Researcher: The binder covers a largely helical surface of a Rap1a immunity protein domain-containing protein from Chromatiaceae.

The target sequence is MSVLRLPAMSLTAFFAAAVYALPASALQESNFNYETTEDLYQVCSVDPKEESSLPAVYACRAFIEATVQYHDAISDRKSMKRLICYPKGATIEGARTLFLDWARKNAANAQRMQEMPVVGLVRALAEKHPCK

The starting design, an 84-residue minibinder, is SDDFDELLEEARDIADDFHNGKISIPEAMRIMKELMELLDDVDDDDLSDLEKVQLALIIAQLGRQIFRAMVRRKKRKRRRRRRR

A model of the two together, with the target as the first chain:
Amino acid sequence: MSVLRLPAMSLTAFFAAAVYALPASALQESNFNYETTEDLYQVCSVDPKEESSLPAVYACRAFIEATVQYHDAISDRKSMKRLICYPKGATIEGARTLFLDWARKNAANAQRMQEMPVVGLVRALAEKHPCK
Amino acid sequence: SDDFDELLEEARDIADDFHNGKISIPEAMRIMKELMELLDDVDDDDLSDLEKVQLALIIAQLGRQIFRAMVRRKKRKRRRRRRR
Repeated sequence: MSVLRLPAMSLTAFFAAAVYALPASALQESNFNYETTEDLYQVCSVDPKEESSLPAVYACRAFIEATVQYHDAISDRKSMKRLICYPKGATIEGARTLFLDWARKNAANAQRMQEMPVVGLVRALAEKHPCK
Repeated sequence: SDDFDELLEEARDIADDFHNGKISIPEAMRIMKELMELLDDVDDDDLSDLEKVQLALIIAQLGRQIFRAMVRRKKRKRRRRRRR
């Protein structure tokens, strides 16, 4: 019979408090694989005022830029309908804010948060800026 | 364009140099910022939408490499403190 020892309980409680004290930037290296919308949410949720967050800040902006440019490129094709109609003056930072708001509201929806990050990002942007 | 192909090659070489330890974390972050500023400022006539996508994806990849290096540096600091 295994002895029920909990030396890790104090360490677990300490790490659990650290986990809860971590901001929305509970960032892991695997999040930068961009496999899911949750991964993108983690990369984009970092505090831009923290110097250690800057690689994630720039990576988030670059990913959103790539998605927007690709959507624009394929929307010029006859067989592809435009899904996002940006207002005048729209910015990548505005798109980041919209995505973060959408992801926070959808955080408990595992099906949506496990979709490819481009899908989640397009859902967020198209919800706010639909085409007529 | 031939100018964009050279830029893309240089951006990939920077990522490789960082991975191999030839440039520091502060240098890599400065270069990443400069690449983002270029992406933001470049004219539509100079880069196509798909060329901009390629550059943006390299920048996102570089962010992963820098983050990994920062995490590894933090782990080394904690290990040294525990030996005291």

What does that surface offer?

Modeller: It mixes small and nonpolar side chains, such as Pro55, Ala62 and Ala66, with aromatics such as Phe32, Tyr34 and Tyr58, and charged residues including Glu29, Arg61 and Glu65. The binder lays its second and third helices across it. All structures and binding outcomes here are predictions, with no measured affinities behind them. Each variant is compared with the incumbent, the best design so far, and inherits its sequence apart from one mutation.

Researcher: What happens with L57S, in the binder's third helix?

Modeller: Predicted binding is reduced. Leu57 rests against the target's Ala66, and with serine the complex has no reliable model. A small polar side chain probably gives poorer cover to that nonpolar spot, or supports the helix less well. The starting design remains the incumbent.

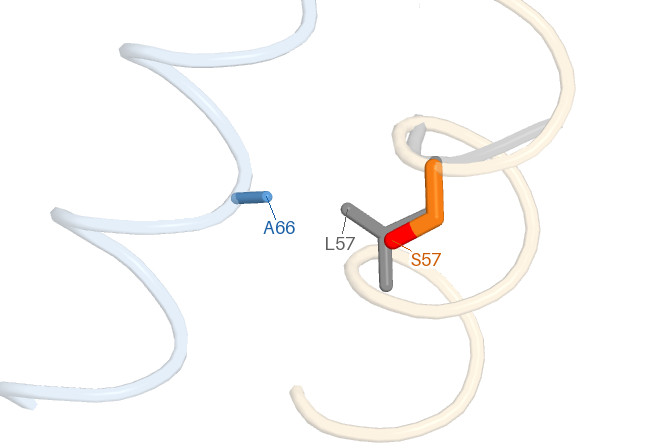
L57S beside the target's Ala66, with the old side chain in gray, the new one in orange and target residues in blue. Only one of the repeated predictions is pictured each time, with dashes for its possible hydrogen bonds; the text goes by what most predictions agree on, which may be fewer bonds.

Researcher: And F67V, farther along that helix?

Modeller: Predicted affinity decreases, so Phe67 stays. Its ring lies across the target's Leu27, Gln28, Glu29 and Phe32, where a loop meets a helix. The valine variant cannot be placed with confidence, but so short a side chain seems unlikely to span that patch.

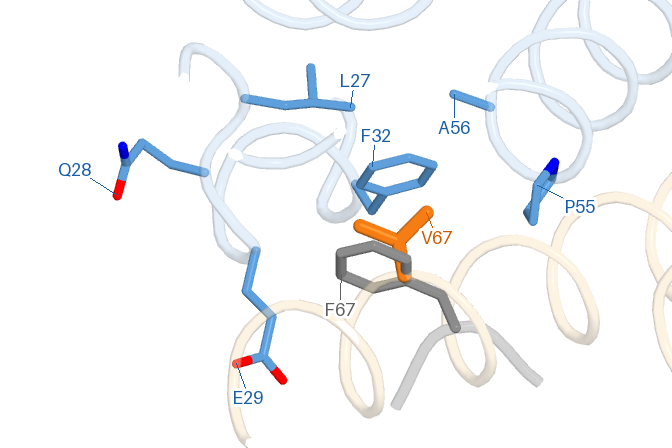
F67V with the target's Leu27, Gln28, Glu29, Phe32, Pro55 and Ala56.

Researcher: How does A60F fare?

Modeller: It ranks lower and is dropped. Ala60, in the middle of the third helix, touches the target's Tyr34. Where phenylalanine would sit is uncertain; its broad, rigid ring may be hard to fit between the two proteins.

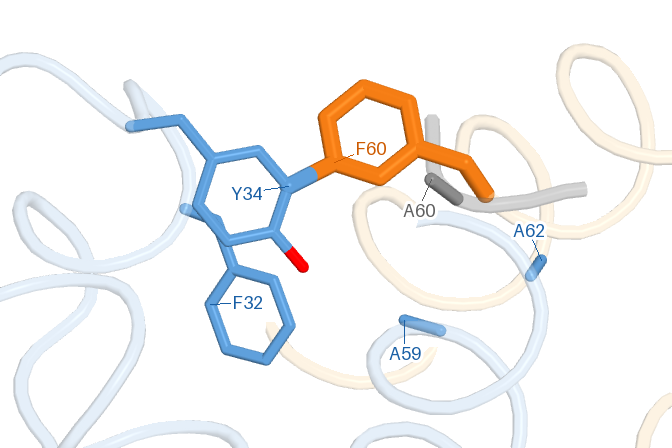
A60F among the target's Phe32, Tyr34, Ala59 and Ala62.

Researcher: What about M29F, in the second helix?

Modeller: This variant is expected to be a weaker binder. Met29 lies against the target's Leu54 and Pro55, while phenylalanine yields no dependable arrangement. Both are hydrophobic, which suggests that the flexible methionine follows this surface better than a ring can. The incumbent keeps Met29.

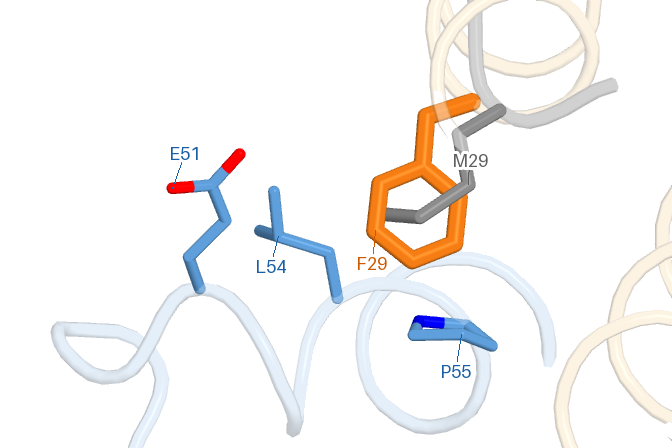
M29F near the target's Glu51, Leu54 and Pro55.

Researcher: What does I66V do?

Modeller: Predicted binding is essentially unchanged, and the incumbent stands. Ile66 meets the target's Pro55 from the third helix. Valine is also branched and nonpolar, so it may do a similar job with one carbon fewer, though the variant's placement is too uncertain to confirm that contact.

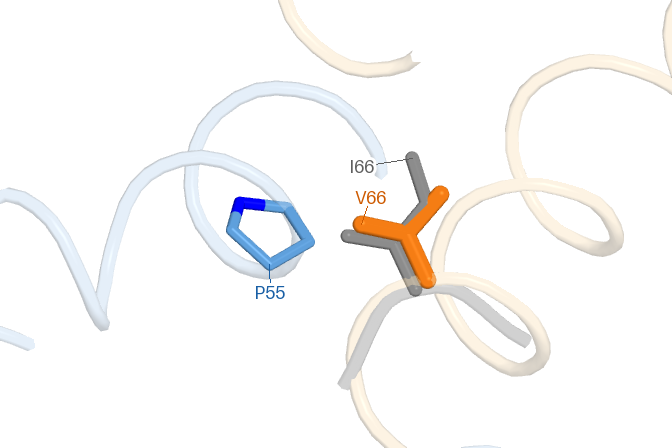
I66V next to the target's Pro55.

Researcher: And the same exchange elsewhere on that helix, I59V?

Modeller: It ranks about level with the incumbent and is not adopted. Ile59 sits against the target's Ala62. Again there is no trustworthy picture of the variant, so I can only infer that a slightly smaller hydrophobic side chain is tolerated.

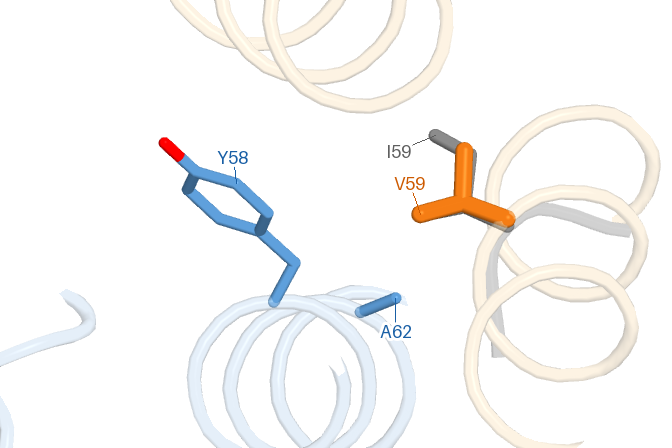
I59V with the target's Tyr58 and Ala62.

Researcher: How does V53L compare?

Modeller: Predicted binding is weaker, so valine is retained. Early in the third helix, Val53 nestles among the target's Ala66, Gln69 and Tyr70. The leucine complex is poorly defined, but a longer side chain could crowd a space that suits compact valine.

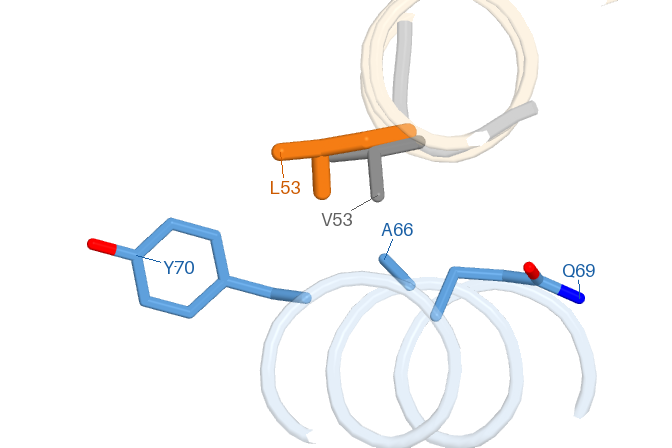
V53L among the target's Ala66, Gln69 and Tyr70.

Researcher: What comes of F67W?

Modeller: Predicted affinity stays about the same. Tryptophan covers the target's Leu27, Gln28, Glu29 and Phe32, just as phenylalanine does. Set beside the valine result, this suggests that the patch favors a broad aromatic face, with no evident benefit from enlarging it. Phe67 remains.

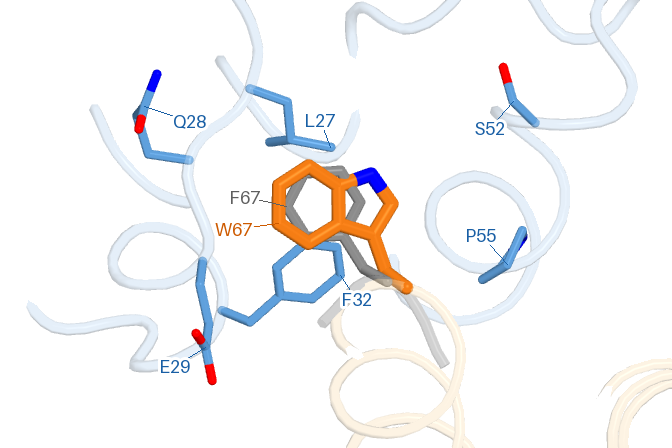
F67W with the target's Leu27, Gln28, Glu29, Phe32, Ser52 and Pro55.

Researcher: And M70S, a turn farther on?

Modeller: That ranks lower and is set aside. Met70 reaches the target's Ser52 and Pro55. The serine variant has no convincing docked structure; presumably it lacks the length and nonpolar surface to cover the proline ring.

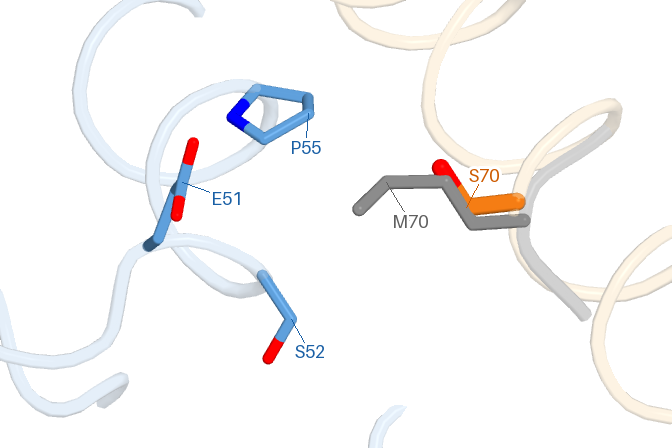
M70S near the target's Glu51, Ser52 and Pro55.

Researcher: Back in the second helix, what is the effect of L39N?

Modeller: Predicted affinity decreases, and Leu39 is kept. It leans on the target's Glu65, whose side chain has a nonpolar stretch beneath the charge. Asparagine's contacts cannot be assigned reliably. It may lose that packing, and it is also less suited to a helix than leucine.

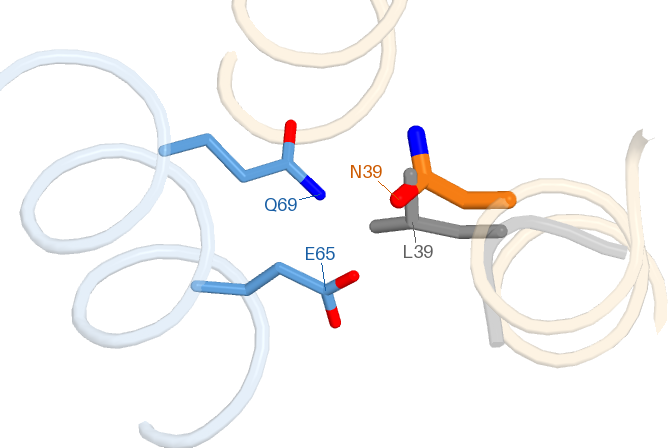
L39N beside the target's Glu65 and Gln69.

Researcher: What does R64I give?

Modeller: A variant expected to bind more weakly, so it goes no further. Arg64, on the third helix, lies against the target's Phe32 and hydrogen-bonds to Asn33. The isoleucine model is inconclusive, but that side chain has no hydrogen-bond donor, a plausible reason for the decline.

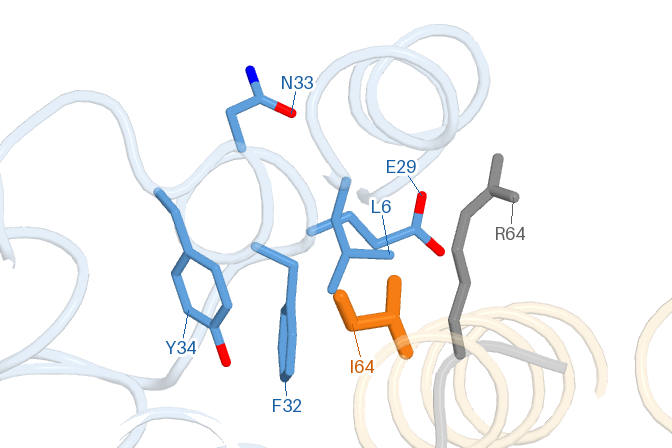
R64I with the target's Leu6, Glu29, Phe32, Asn33 and Tyr34.

Researcher: How about I59E?

Modeller: Predicted binding is reduced, leaving Ile59 in place. Its contact with the target's Ala62 is nonpolar, and no firm arrangement emerges with glutamate. Since valine is tolerated, the likely problem is shielding a charge from water against a methyl group that cannot compensate for it.

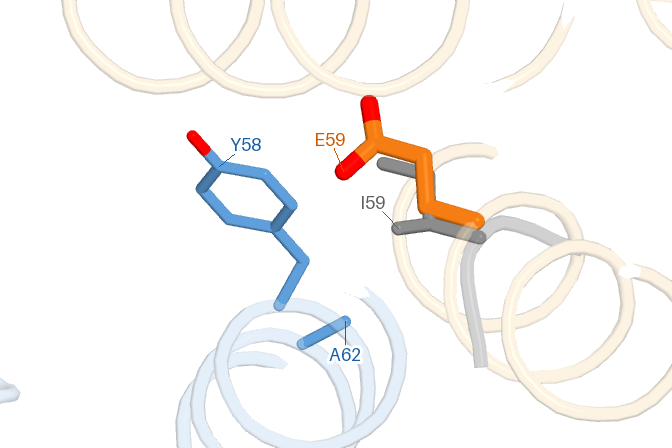
I59E next to the target's Tyr58 and Ala62.

Researcher: Where does F67D land?

Modeller: It ranks lower than the incumbent and is discarded. The aromatic cover over the target's Leu27, Gln28, Glu29 and Phe32 gives way to a short acid, and the binder's position becomes uncertain. Lost surface would explain both this and the valine result, while repulsion from Glu29 could add to the cost here.

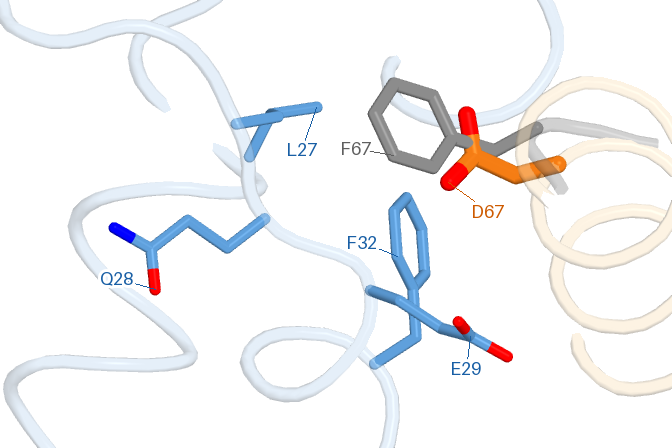
F67D with the target's Leu27, Gln28, Glu29 and Phe32.

Researcher: What about its neighbor, with R68V?

Modeller: Predicted binding is about unchanged, so arginine stays. Valine touches the target's Glu29, as Arg68 does, suggesting that a positive charge is dispensable here in this design. Elsewhere, the binder's Asp49 gains contact with the target's Gln69 and comes close to the like-charged Asp72.

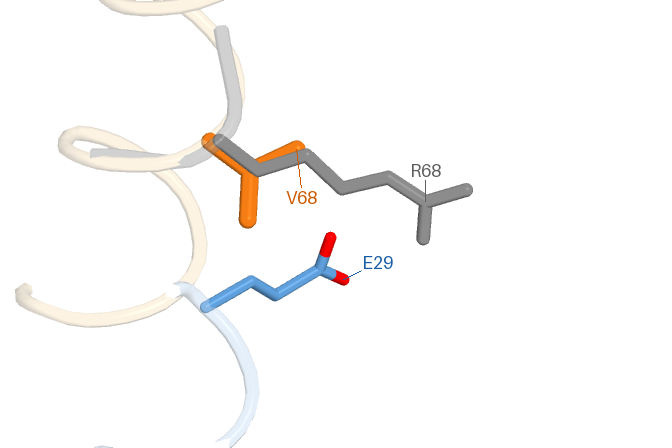
R68V beside the target's Glu29.

Researcher: And R64Y?

Modeller: Predicted binding is weaker, and the starting design is still the incumbent. Tyrosine could in principle replace both arginine's packing against the target's Phe32 and its hydrogen bond to Asn33, but the prediction settles on no clear complex. Taken with isoleucine, this hints that the site prefers a flexible, positively charged side chain.

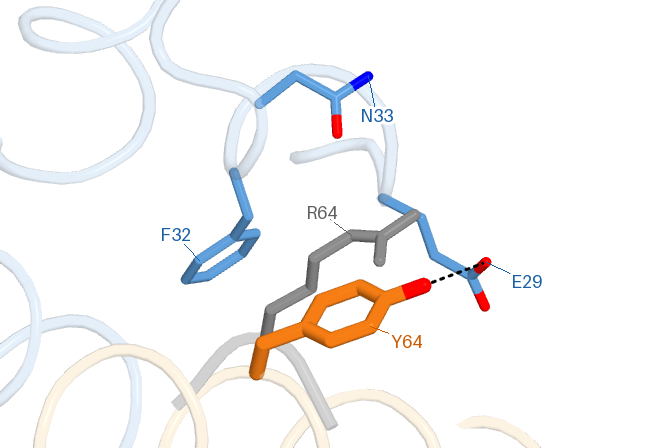
R64Y with the target's Glu29, Phe32 and Asn33.

Researcher: What happens with D49P, near the start of the third helix?

Modeller: Predicted binding is improved, and this variant becomes the incumbent. Proline touches the target's Ala73, as aspartate does, while the binder's Leu57 loses contact with the target's Ala66. Those contacts alone do not explain the gain. Proline often fits well in a helix's first turn, and it removes a negative charge near the target's Asp72; either could help.

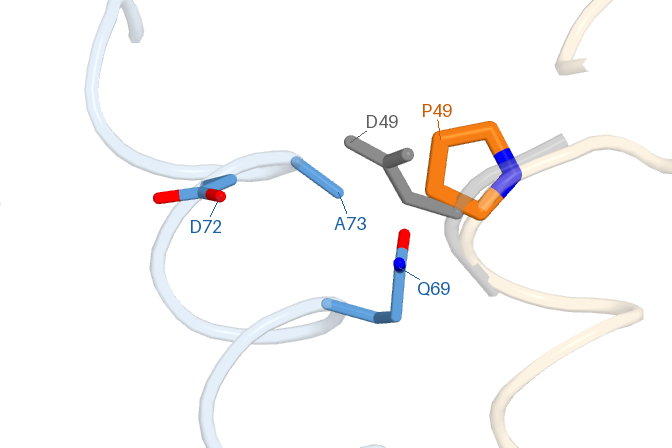
D49P near the target's Gln69, Asp72 and Ala73.

Researcher: With Pro49 in place, how does R64K fare?

Modeller: Predicted affinity increases, so Lys64 joins Pro49 in the incumbent. Before the mutation, Arg64 lies against the target's Glu29 and Phe32, forms a salt bridge with Glu29 and hydrogen-bonds to Asn33. Lysine keeps the Phe32 packing and the Asn33 bond but gives up Glu29. Losing a salt bridge hardly accounts for an improvement. Perhaps the slimmer tip fits more easily, while preserving the charge and flexibility that isoleucine and tyrosine lack.

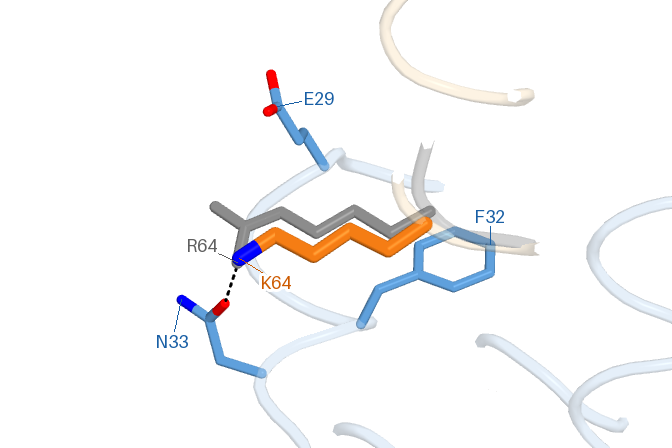
R64K with the target's Glu29, Phe32 and Asn33.

Researcher: What does I66D do to that design?

Modeller: Predicted binding is far weaker, and the incumbent keeps Ile66. Isoleucine rests on the target's Pro55, whereas aspartate leaves the complex without a credible model. Given the earlier tolerance of valine, the large loss probably comes from pressing a charge against the nonpolar proline ring. Aspartate may also destabilize the helix.

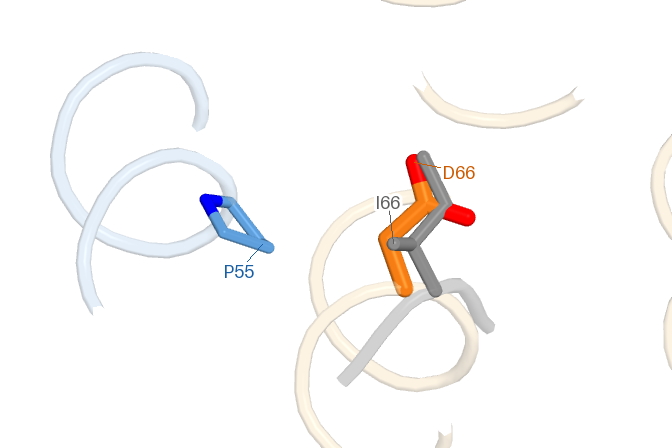
I66D next to the target's Pro55.

Researcher: And A60M?

Modeller: It is expected to be a stronger binder and takes over as the incumbent. Alanine touches only the target's Tyr34; methionine keeps that contact and extends to Ala62 and Phe63. Meanwhile, the binder's Val53 loses touch with the target's Gln69 and Tyr70. Methionine seems to fill a hydrophobic recess by bending in a way phenylalanine cannot, although A60F is judged in the starting design, so the comparison is imperfect.

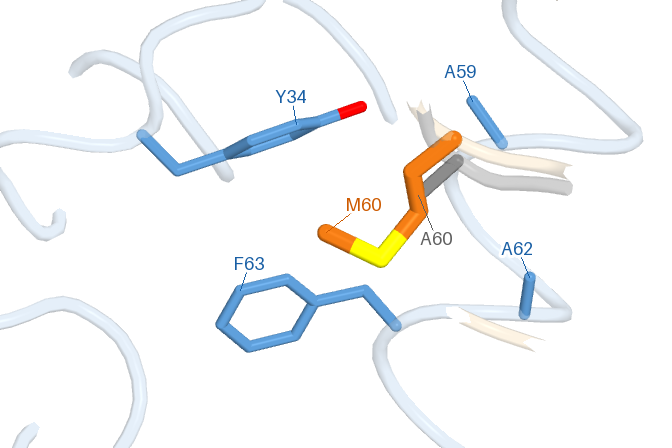
A60M among the target's Tyr34, Ala59, Ala62 and Phe63.

Researcher: Which design comes out best overall?

Modeller: The one carrying D49P, R64K and A60M. It ranks far higher than the starting design, and its interface is predicted with confidence.

Its sequence is SDDFDELLEEARDIADDFHNGKISIPEAMRIMKELMELLDDVDDDDLSPLEKVQLALIIMQLGKQIFRAMVRRKKRKRRRRRRR

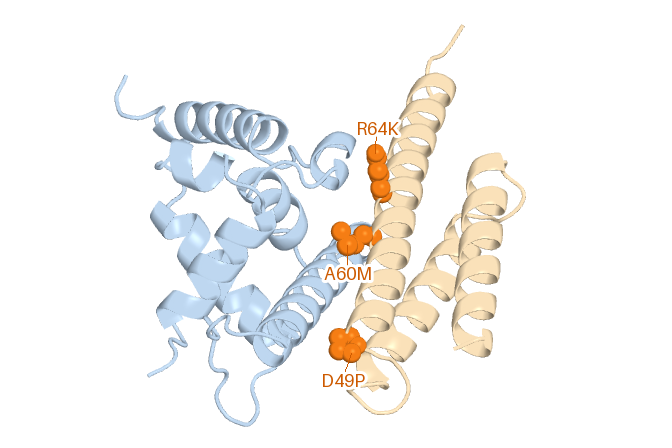
The whole final complex, with the target in pale blue, the binder in pale orange and side chains that differ from the start as orange spheres.

Researcher: So what does this target want from a binder?

Modeller: The predictions favor a closely fitted nonpolar face. Around the target's Pro55, that means the binder's Met29, Ile66 and Met70. The binder's Met32 and Met36 cover the target's Tyr58 and its neighbors, though no variant probes them. Along the target helix bearing Ala62, Glu65 and Ala66, the preference is for Leu39, compact Val53 and nonpolar Ile59 on the binder. Valine appears tolerable at binder positions 59 and 66, and leucine is preferred to serine at 57, although its direct contact is absent from the final model.

Binder position 60 favors flexible methionine, reaching the target's Tyr34, Ala62 and Phe63. Position 67 favors phenylalanine or tryptophan across the target's Leu27 to Glu29 and Phe32. At 64, lysine does best, lying along the target's Phe32 and bonding to Asn33, and in the final model it also touches Glu29. The binder's Arg68 forms a salt bridge with that glutamate there, though valine does about as well in the starting design. Proline is favored over aspartate at binder position 49.

The predictions argue against acids at binder positions 59, 67 and especially 66, and against small polar residues at 39, 57 and 70. They also disfavor valine at 67, leucine at 53, phenylalanine at 29 or 60, and isoleucine or tyrosine at 64. Where this surface takes a larger hydrophobic side chain, its shape appears to matter as much as its size.